# Pairing with an Exposed Strand and a Greasy Helix: a Minibinder for a Bacterial Response Regulator

The target is a LytR/AlgR family response regulator transcription factor from bacteria. The site poses a mixed chemical problem. One part is the edge of a β-strand, Ala2 to Ile8, whose backbone can pair with another strand. Beside it lies a helix with an oily face that includes Leu82, Ile86, Leu89 and Ile93. Around these sit charges of both signs: Asp9, Asp10 and Asp30 on one hand, Lys4, Lys18 and Lys75 on the other. A binder has to satisfy all three kinds of surface at once.

Target sequence: MAIKAIIIDDERLASIEKIETLNPDLIFLDIQMPGKTGFDLLSEVEKAPKVIFTTAYDEYAIKAFEVNALDYLLKPIEPKRLSDAIQKLQAEIFKESIGIN

Starting binder sequence: SLLFKLLPEVALQSFKLVEEFKKKGKKLYMIEIEVEVEVDVKVEVEPEKDPEGKKLVEKFFKDIEEIRKKFQKLLQ

Predicted complex (target, then binder):
């Protein structure tokens, strides 16, 4: 079993192409990317993977919930919070393996 | 499982690399992570004519190798 993840910090167009060709299990999206937000990038992907947002600001939590993100991490990334967020990915993959949605 | 213990450690080092690039005004585009029995990491940065950026990425890959060694011992 393999887990594929992408951390995206810049270069939105190449990121969309990579997401669509790699089909990662998880992406980490900085909400405050140059030009457009991580929410904008997510809206442009044909099939969105599971997402964990990162941000320097705490006001985006409600919107992250609205787009069904796994989690929302405040920078600087705290190890316990990162581990907890990835546990949500583990739980989602387990549900899919036994057919619970 | 071991994958979900590996991924947070690799991701944490990757976020540290992203922060180092931001502090120095350098562009890092993305980091691709694949974990299974082994760890495979690819880093995409703005242009190759950046010796300081090269050193940051080289140090990052040394840190990734230490993670590999740590978890390789756990598999034995």
């Amino acid at each position: 079993m393999a887990i594929k993840a992408i951390i995206i910090d810049d270069e939105r167009l190449a990121s969309i192409e990579k997401i669509e060709t790699l089909n990662p299990d998880l992406i980490f999206l900085d909400i405050q990317m140059p030009g457009k937000t991580g929410f904008d990038l997510l809206s442009e992907v044909e099939k969105a993977p599971k997402v964990i947002f990162t941000t320097a600001y705490d006001e985006y939590a409600i919107k992250a919930f609205e787009v069904n993100a796994l989690d929302y991490l405040l920078k600087p990334i705290e190890p316990k919070r990162l581990s907890d967020a990835i546990q949500k990915l583990q739980a989602e993959i387990f549900k899919e393996s036994i057919g619970i949605n | 499982s071991l994958l979900f213990k590996l991924l947070p450690e690799v991701a944490l080092q990757s976020f540290k690399l992203v922060e180092e690039f931001k502090k120095k005004g350098k562009k890092l585009y993305m980091i691709e992570i694949e974990v299974e029995v082994e760890v495979d990491v690819k880093v995409e940065v703005e242009p190759e004519k950046d010796p300081e950026g090269k050193k940051l990425v080289e140090k990052f890959f040394k840190d990734i190798e230490e993670i590999r060694k740590k978890f390789q011992k756990l598999l034995q």

The binder is a 76-residue minibinder that places its helix 1 and strand 1 against this site. Every structure and every verdict on binding below comes from computation, and nothing has been tested in the laboratory. In each trial, mutations are made in the parent sequence, meaning the best design so far, and are kept only if the prediction improves.

## The binder's second strand

Trial 1. Glu44 lies on strand 2 of the binder. E44D keeps the negative charge but shortens the side chain. What does this do to predicted binding?

Result: E44D is expected to make almost no difference, and the parent sequence stays as it was. Glu44 only grazes the target's Lys18, and Asp44 has no lasting contact with the target. Elsewhere, the binder's Phe4 picks up a contact with Met1. A plausible reason for the flat outcome is that there was little interaction here to lose.

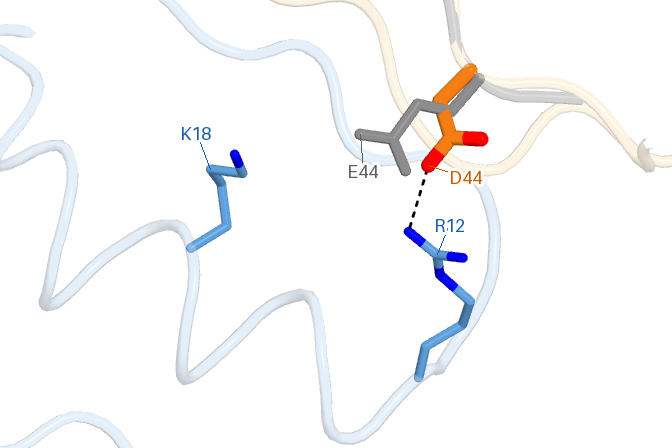
Close-up of E44D, with the old side chain gray, the new one orange, and the target's Arg12 and Lys18 blue. Dashes in these pictures mark polar contacts in a single prediction; the text counts only contacts that most of the models share.

Trial 2. Pro47 sits near the end of strand 2. P47V replaces a rigid ring with a branched, oily side chain. Does the change matter?

Result: P47V is predicted to bind much better, and it joins the parent sequence. Neither Pro47 nor Val47 makes a lasting contact with the target, so any benefit must be indirect. The visible change is at the binder's Val37, just past strand 1, which now touches Met1 and forms a backbone-to-backbone hydrogen bond with it. Proline fits poorly into strands and valine fits well, so a better-formed binder sheet is a reasonable inference.

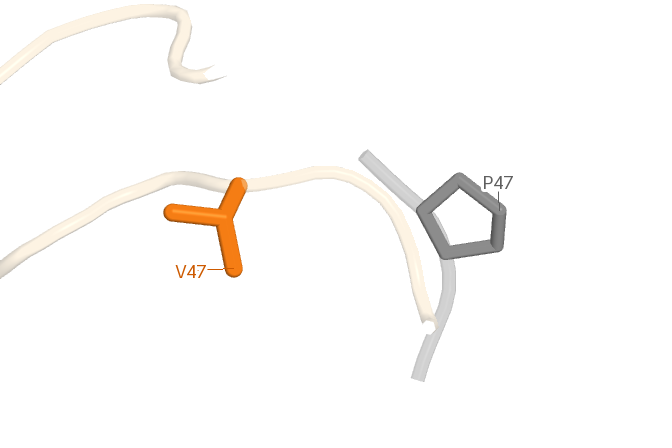
Close-up of P47V, with the old binder laid onto the new pose; no target residue is close enough to be drawn.

## Helix 1, from its charged end to its start

Trial 3. Lys22 lies toward the end of helix 1. K22E reverses its charge. How does the design respond?

Result: K22E is computed to be strongly unfavorable and is dropped. In the parent sequence, Lys22 forms salt bridges with Asp9 and Asp30, although it also lies near the like-charged Lys75. With Glu22 the model finds no trustworthy placement for the binder, so no new contacts can be read. The likely reason is that a negative charge is a poor match for two aspartates.

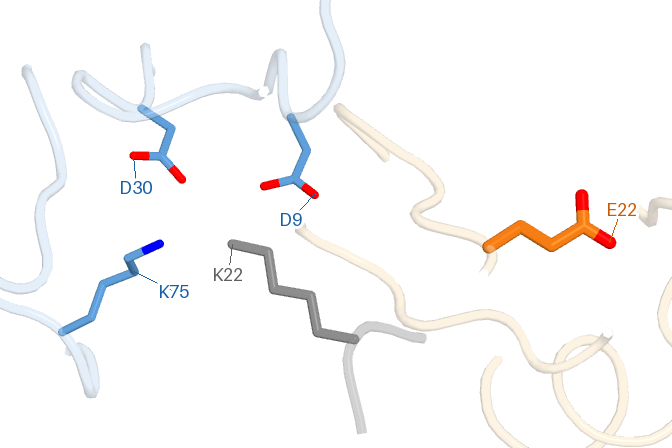
Close-up of K22E, with the variant laid onto the earlier design's pose; the target's Asp9, Asp30 and Lys75 are drawn.

Trial 4. Pro8 is in the first half of helix 1. P8Y brings in a large aromatic side chain. Is bigger better here?

Result: P8Y is predicted to bind worse, and the parent sequence keeps Pro8. Yet the contacts grow. Pro8 touches Ser83 and Ile86, while Tyr8 touches both of these plus Pro79 and Leu82. Phe4 also gains Ile86, and Ile33 gains Ile7; the one loss is Glu32's contact with Leu22. These contacts do not explain the decline, which is a useful warning against equating more contact with better predicted binding.

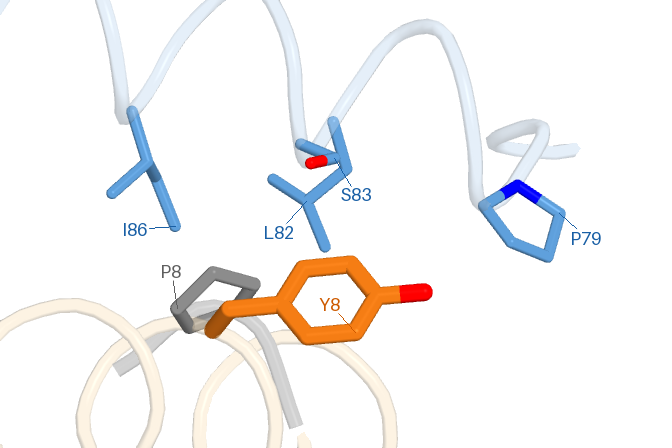
Close-up of P8Y, with the target's Pro79, Leu82, Ser83 and Ile86.

Trial 5. Phe4 is near the start of helix 1. F4D swaps its aromatic ring for a small, charged side chain. What follows?

Result: F4D is expected to hurt, and it is not kept. Phe4 lies against Ile3, Leu89, Gln90 and Ile93, whereas Asp4 does little more than brush Gln90. The neighboring Leu3 also loses Met1. The probable cause is simple: a charged group cannot replace an oily ring among oily side chains.

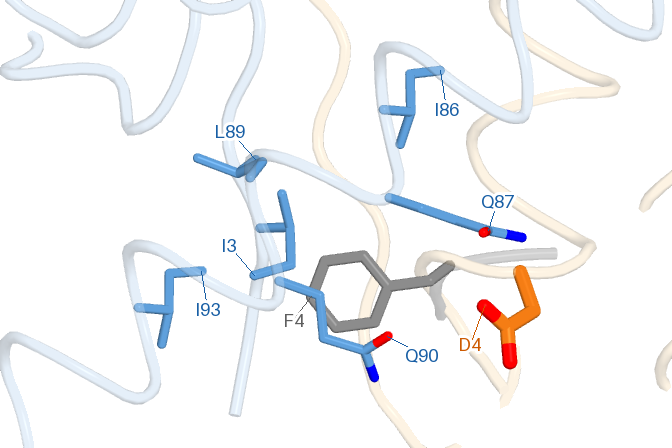
Close-up of F4D, with the target's Ile3, Ile86, Gln87, Leu89, Gln90 and Ile93.

## Helix 2, the middle of helix 1, and strand 1

Trial 6. Phe61 belongs to helix 2 of the binder. F61K exchanges an aromatic side chain for a positively charged one. Does the prediction move?

Result: F61K is expected to enhance affinity, and the parent sequence now carries P47V and F61K. Position 61 has no lasting contact with the target before or after. Ile33 gains Ile7 and Glu32 loses Leu22, but the same two shifts accompanied the unfavorable P8Y, so they cannot account for the gain. If residue 61 faces water, lysine would suit it better than phenylalanine, but the contacts leave this open.

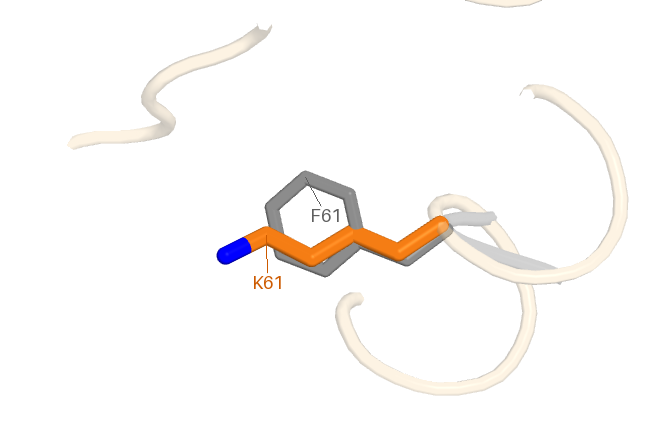
Close-up of F61K; no target residue is close enough to be drawn.

Trial 7. Val18 is in the second half of helix 1. V18I makes its oily side chain one carbon larger. Is there room to gain?

Result: V18I is computed to be neither favorable nor unfavorable, and Val18 stays. Valine makes only light contact with Ile7 and Asp9, and isoleucine presses more firmly on both. Phe4 also gains Ile86. The added contact appears to be worth little, perhaps because the change in size is so small.

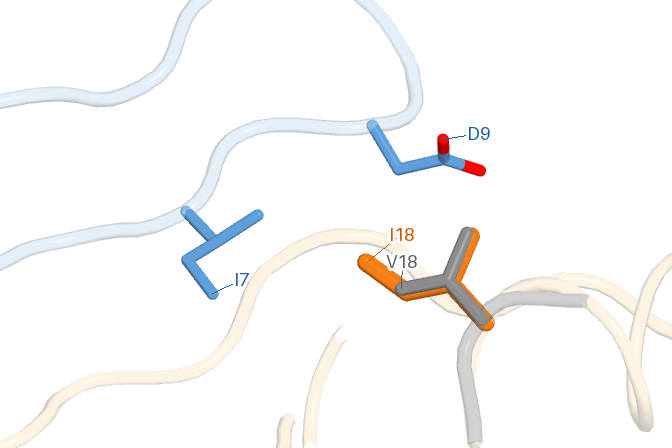
Close-up of V18I, with the target's Ile7 and Asp9.

Trial 8. Ile31 is in the middle of strand 1, the strand that runs along the target's edge. I31Y puts a bulky aromatic side chain there. Can the strand take it?

Result: I31Y is predicted to bind much worse and is rejected. The backbone of Ile31 hydrogen-bonds to the backbone of Ile7; with Tyr31 that bond is gone, and the new side chain lies on Lys18 instead. Tyr29 loses its backbone hydrogen bonds with Asp9 and Asp10, and Met30 loses Ile6. New contacts from Phe4 to Ile86 and Leu12 to Ile77, and a salt bridge from Glu19 to Lys75, do not make up for this. The larger side chain probably disturbs the strand pairing.

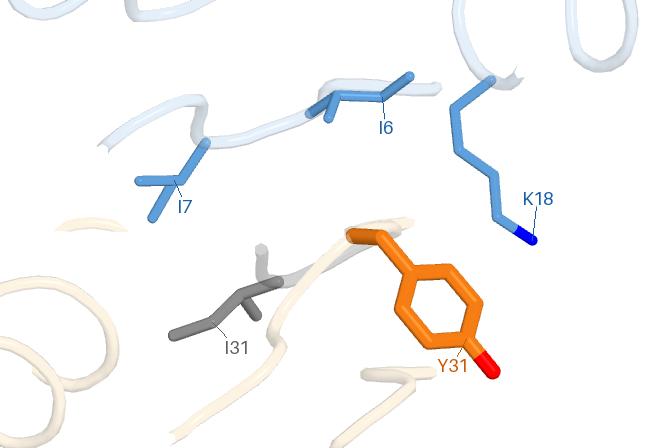
Close-up of I31Y, with the target's Ile6, Ile7 and Lys18.

## Both ends of helix 1, and strand 1

Trial 9. Two mutations are made together: F4L at the start of helix 1 and V35I on strand 1. Both keep the side chains oily. Is oiliness enough?

Result: The pair is expected to reduce affinity sharply, and neither mutation is kept. Phe4 now reaches Met1, Ile3, Leu89, Gln90 and Ile93, but Leu4 holds only Gln90. Ile35 preserves the backbone hydrogen bond that Val35 makes with Ile3. Other contacts disappear: Leu3 with Met1, Ile33 with Ile7, and Glu36 with Ala2. The smaller side chain at position 4 may be to blame, but the trial does not separate the two changes.

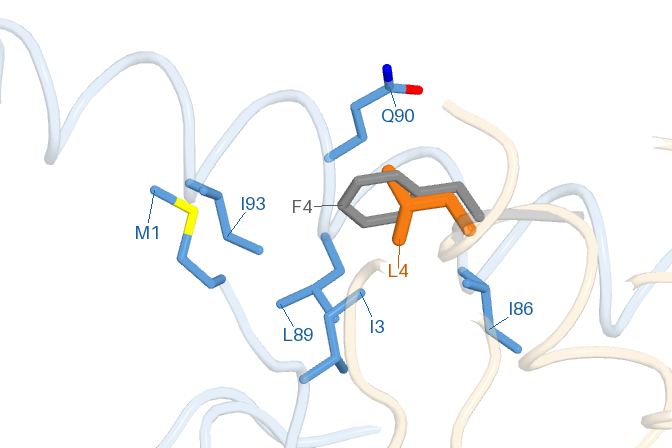
Close-up of F4L, with the target's Met1, Ile3, Ile86, Leu89, Gln90 and Ile93.

Trial 10. K22E returns, this time in a parent sequence that also contains F61K. Does the new background change the answer?

Result: K22E is again computed to be highly unfavorable, and Lys22 remains. This time the pose can be read. Lysine's salt bridges with Asp9 and Asp30 are replaced by a negative charge close to both, while Glu22 forms a salt bridge with Lys75. Phe15 gains Leu82, but Val37 loses its backbone hydrogen bond with Met1. One new attraction set against two repulsions is a fair reading of the result.

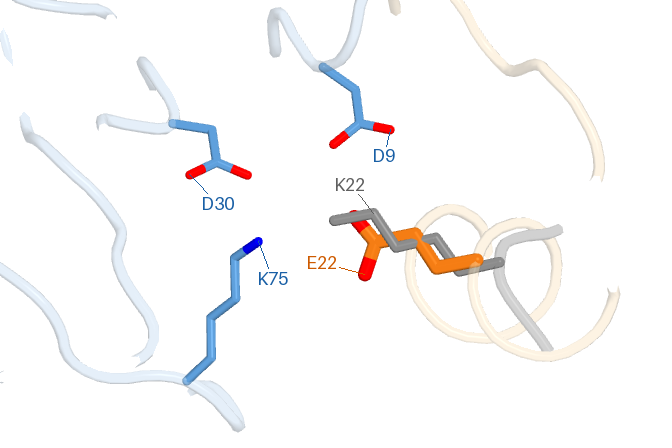
Close-up of K22E, with the target's Asp9, Asp30 and Lys75.

Trial 11. Two mutations on helix 1 are combined: F4M, which trades a ring for a flexible oily chain, and S14H, which enlarges a small polar residue. What is the joint effect?

Result: Together they are predicted to bind far worse, so both are discarded. Met4 touches Ile86, Gln87 and Gln90 but gives up Met1, Ile3, Leu89 and Ile93. His14 rests on Ile7 and Phe28, where Ser14 barely met Ile7. Phe15 gains Leu82 but loses Ile7, Leu3 loses Met1, and Tyr29 loses one backbone hydrogen bond, to Asp10. Glu32 and Glu34 gain contacts with Leu22 and Ala2. Methionine's lack of a ring may matter, though the blame could equally lie with histidine.

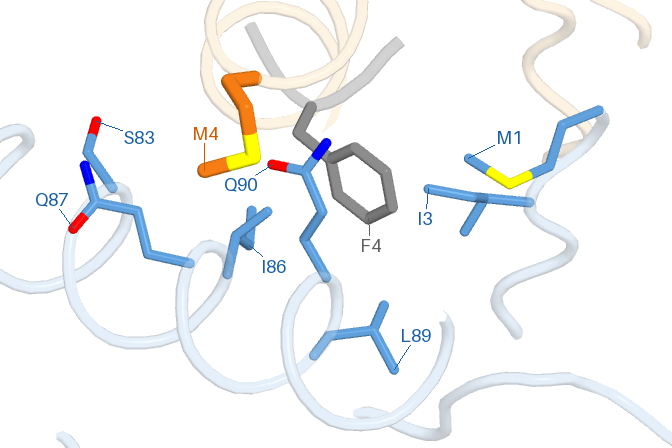
Close-up of F4M, with the target's Met1, Ile3, Ser83, Ile86, Gln87, Leu89 and Gln90.

Trial 12. Glu19 is on helix 1, not far from Lys22. E19L removes a negative charge and adds an oily side chain. Is the charge needed?

Result: E19L is expected to hurt badly, and Glu19 stays. The glutamate has only a slight contact with Lys75, and with Leu19 the model offers no reliable pose to compare. Losing a negative charge beside a lysine is a possible reason, but so light a contact hardly explains so large a drop.

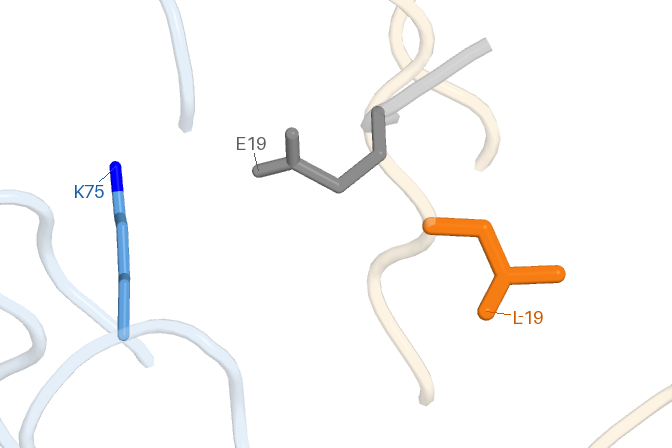
Close-up of E19L, with the variant laid onto the earlier design's pose; the target's Lys75 is drawn.

Trial 13. F4L is tried again, now with Y29R at the beginning of strand 1. The second mutation places a positive charge near the target's acidic residues. What is the balance?

Result: The pair is computed to be unfavorable, and the parent sequence is unchanged. Leu4 once more keeps only Gln90. Arg29 retains the backbone hydrogen bonds that Tyr29 makes with Asp9 and Asp10, and it adds a salt bridge with Glu11, while its contact with Asp10 is lost. The new attraction evidently does not rescue the design. The weaker hold at position 4 is a likely contributor, but not a proven one.

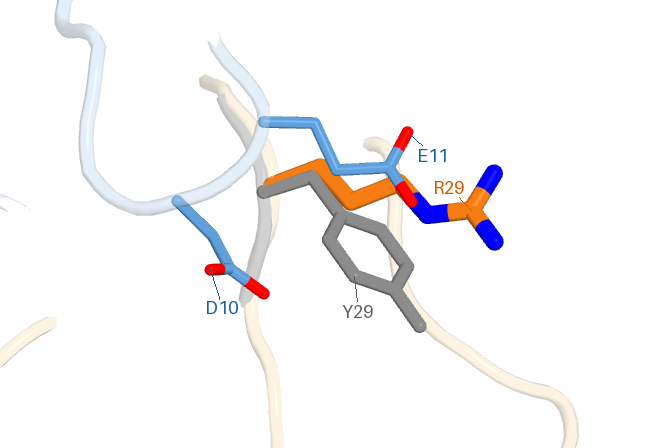
Close-up of Y29R, with the target's Asp10 and Glu11.

Trial 14. E34N and E36T are introduced together on strand 1, removing two negative charges. Can neutral polar side chains stand in?

Result: The double mutant is predicted to bind much worse, and both glutamates are retained. Glu34 lies against Lys4, whereas Asn34 only skims Ala2, Ile3 and Lys4. Thr36 still touches Ala2, as Glu36 does. Val37 loses its backbone hydrogen bond with Met1, despite a new salt bridge from Glu44 to Lys18 and a contact from Glu32 to Leu22. Loss of the negative charge facing Lys4 may be part of the cause, but the two mutations are not isolated.

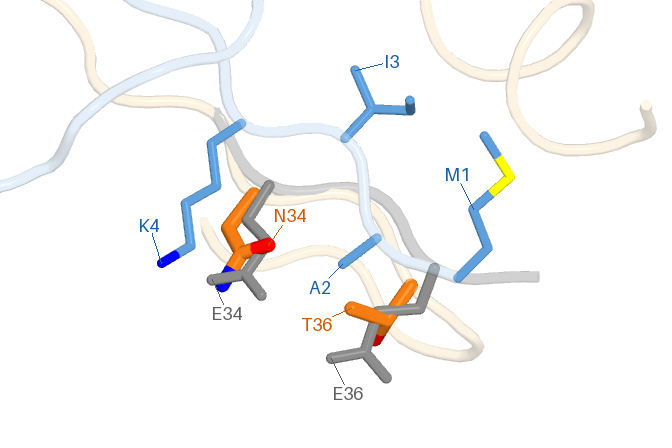
Close-up of E34N and E36T, with the target's Met1, Ala2, Ile3 and Lys4.

## Helix 1 again, with helix 2 and strand 1

Trial 15. P8Y comes back, joined by L75K near the end of helix 2. Does tyrosine fare differently in this company?

Result: The pair is expected to help, and both mutations enter the parent sequence beside P47V and F61K. Tyr8 again covers Pro79, Leu82, Ser83 and Ile86, while residue 75 has no lasting contact with the target as leucine or as lysine. Phe4 gains Ile86 and Phe15 gains Leu82, yet Lys22 loses its salt bridges with Asp9 and Asp30. P8Y alone looked unfavorable earlier, but that parent sequence lacked F61K as well as L75K. The source of the gain therefore remains unresolved.

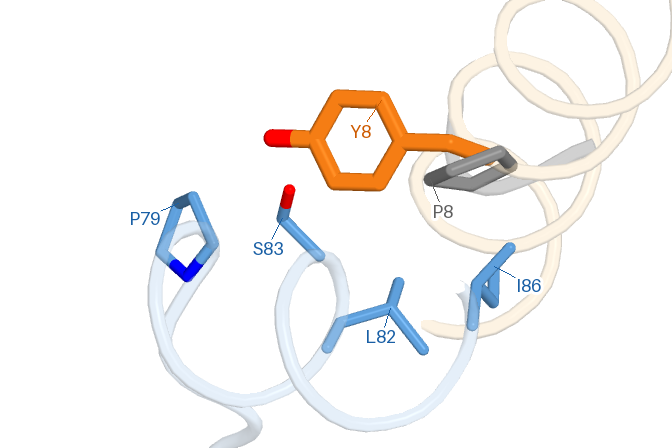
Close-up of P8Y, with the target's Pro79, Leu82, Ser83 and Ile86.

Trial 16. On strand 1, I33A trims an oily side chain while E36R reverses a charge. How much does the strand depend on them?

Result: The combination is predicted to bind about as well as the parent sequence, which is left alone. Ala33 keeps the backbone hydrogen bond with Ala5 but loses Ile33's side-chain contacts with Ala5 and Ile7. Arg36 touches Ala2 just as Glu36 does, and Ala11 gains Leu82. The preserved backbone pairing may explain the tolerance, although one mutation could be masking the other.

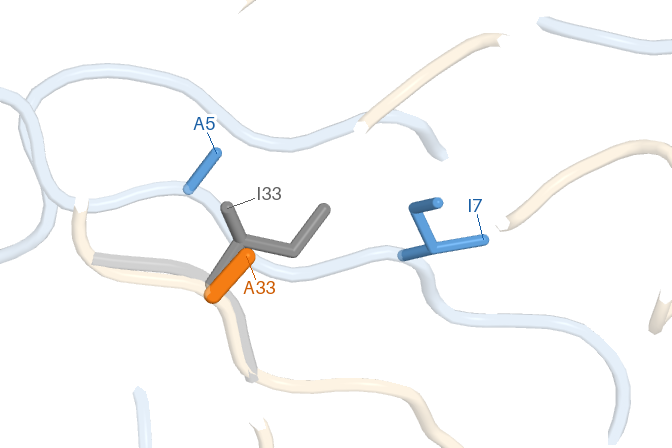
Close-up of I33A, with the target's Ala5 and Ile7.

Trial 17. Y8L replaces the aromatic side chain at position 8 with a smaller oily one. Is the ring required?

Result: Y8L is computed to be neutral, and Tyr8 is kept. Leu8 gives up Pro79 but still meets Leu82, Ser83 and Ile86. This suggests that an oily side chain is sufficient here, with or without a ring.

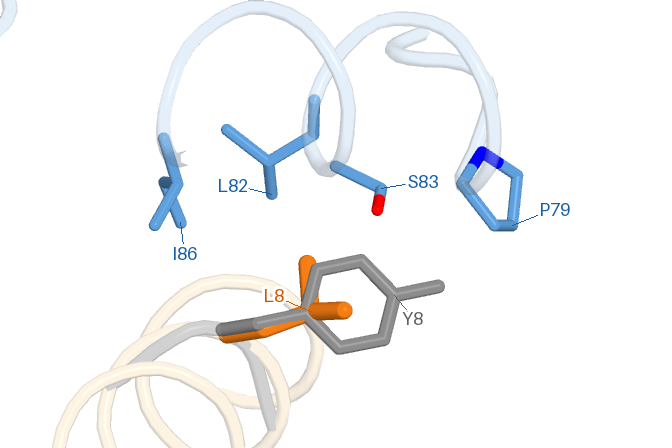
Close-up of Y8L, with the target's Pro79, Leu82, Ser83 and Ile86.

The best design overall is the one from trial 15. It carries P47V, F61K, P8Y and L75K, and is predicted to bind far better than the starting sequence.

Final binder sequence: SLLFKLLYEVALQSFKLVEEFKKKGKKLYMIEIEVEVEVDVKVEVEVEKDPEGKKLVEKFKKDIEEIRKKFQKLKQ

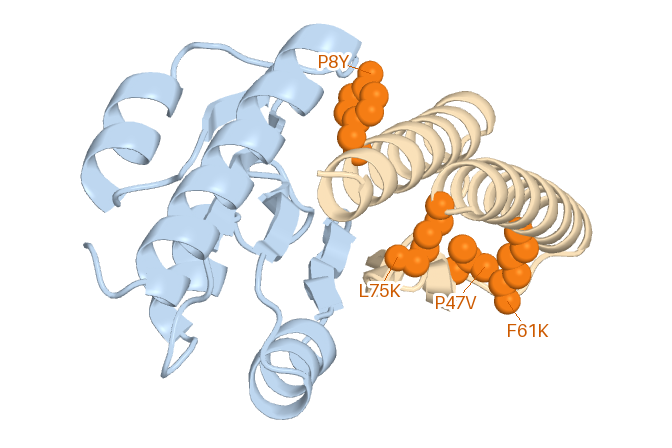
The whole final complex, with the target pale blue, the binder pale orange, and the side chains that differ from the start shown as orange spheres.

## What this target wants from a binder

The predictions favor a strand that pairs with the target's edge through its backbone. Residues 29, 31, 33 and 35 of the binder do this in the final model, and Val37 extends the pairing to Met1. Position 31 should avoid a bulky tyrosine. Position 33 seems to tolerate alanine, judged only alongside E36R.

On helix 1, position 4 favors phenylalanine, which spreads over Ile3, Ile86, Leu89, Gln90 and Ile93. Aspartate is unfavorable there by itself; leucine and methionine also look poor, but were tried only with other mutations. Position 8 accepts tyrosine or leucine about equally in the final background.

Charge deserves care. Position 22 favors lysine over glutamate near Asp9 and Asp30, though the final design improves even without those salt bridges. Glu19 should not become leucine, for reasons the contacts leave unclear. Negative charge on strand 1 suits Lys4 and Lys18, but the evidence at positions 34 and 36 comes from paired mutations, and arginine at 36 was tolerated in one of them.

Finally, residues that never touch the target can still matter. P47V and F61K each improve the prediction alone, while L75K was seen only with P8Y. The predictions favor attending to the binder's own fold as well as its contacts, and not treating a longer contact list as proof of a better design.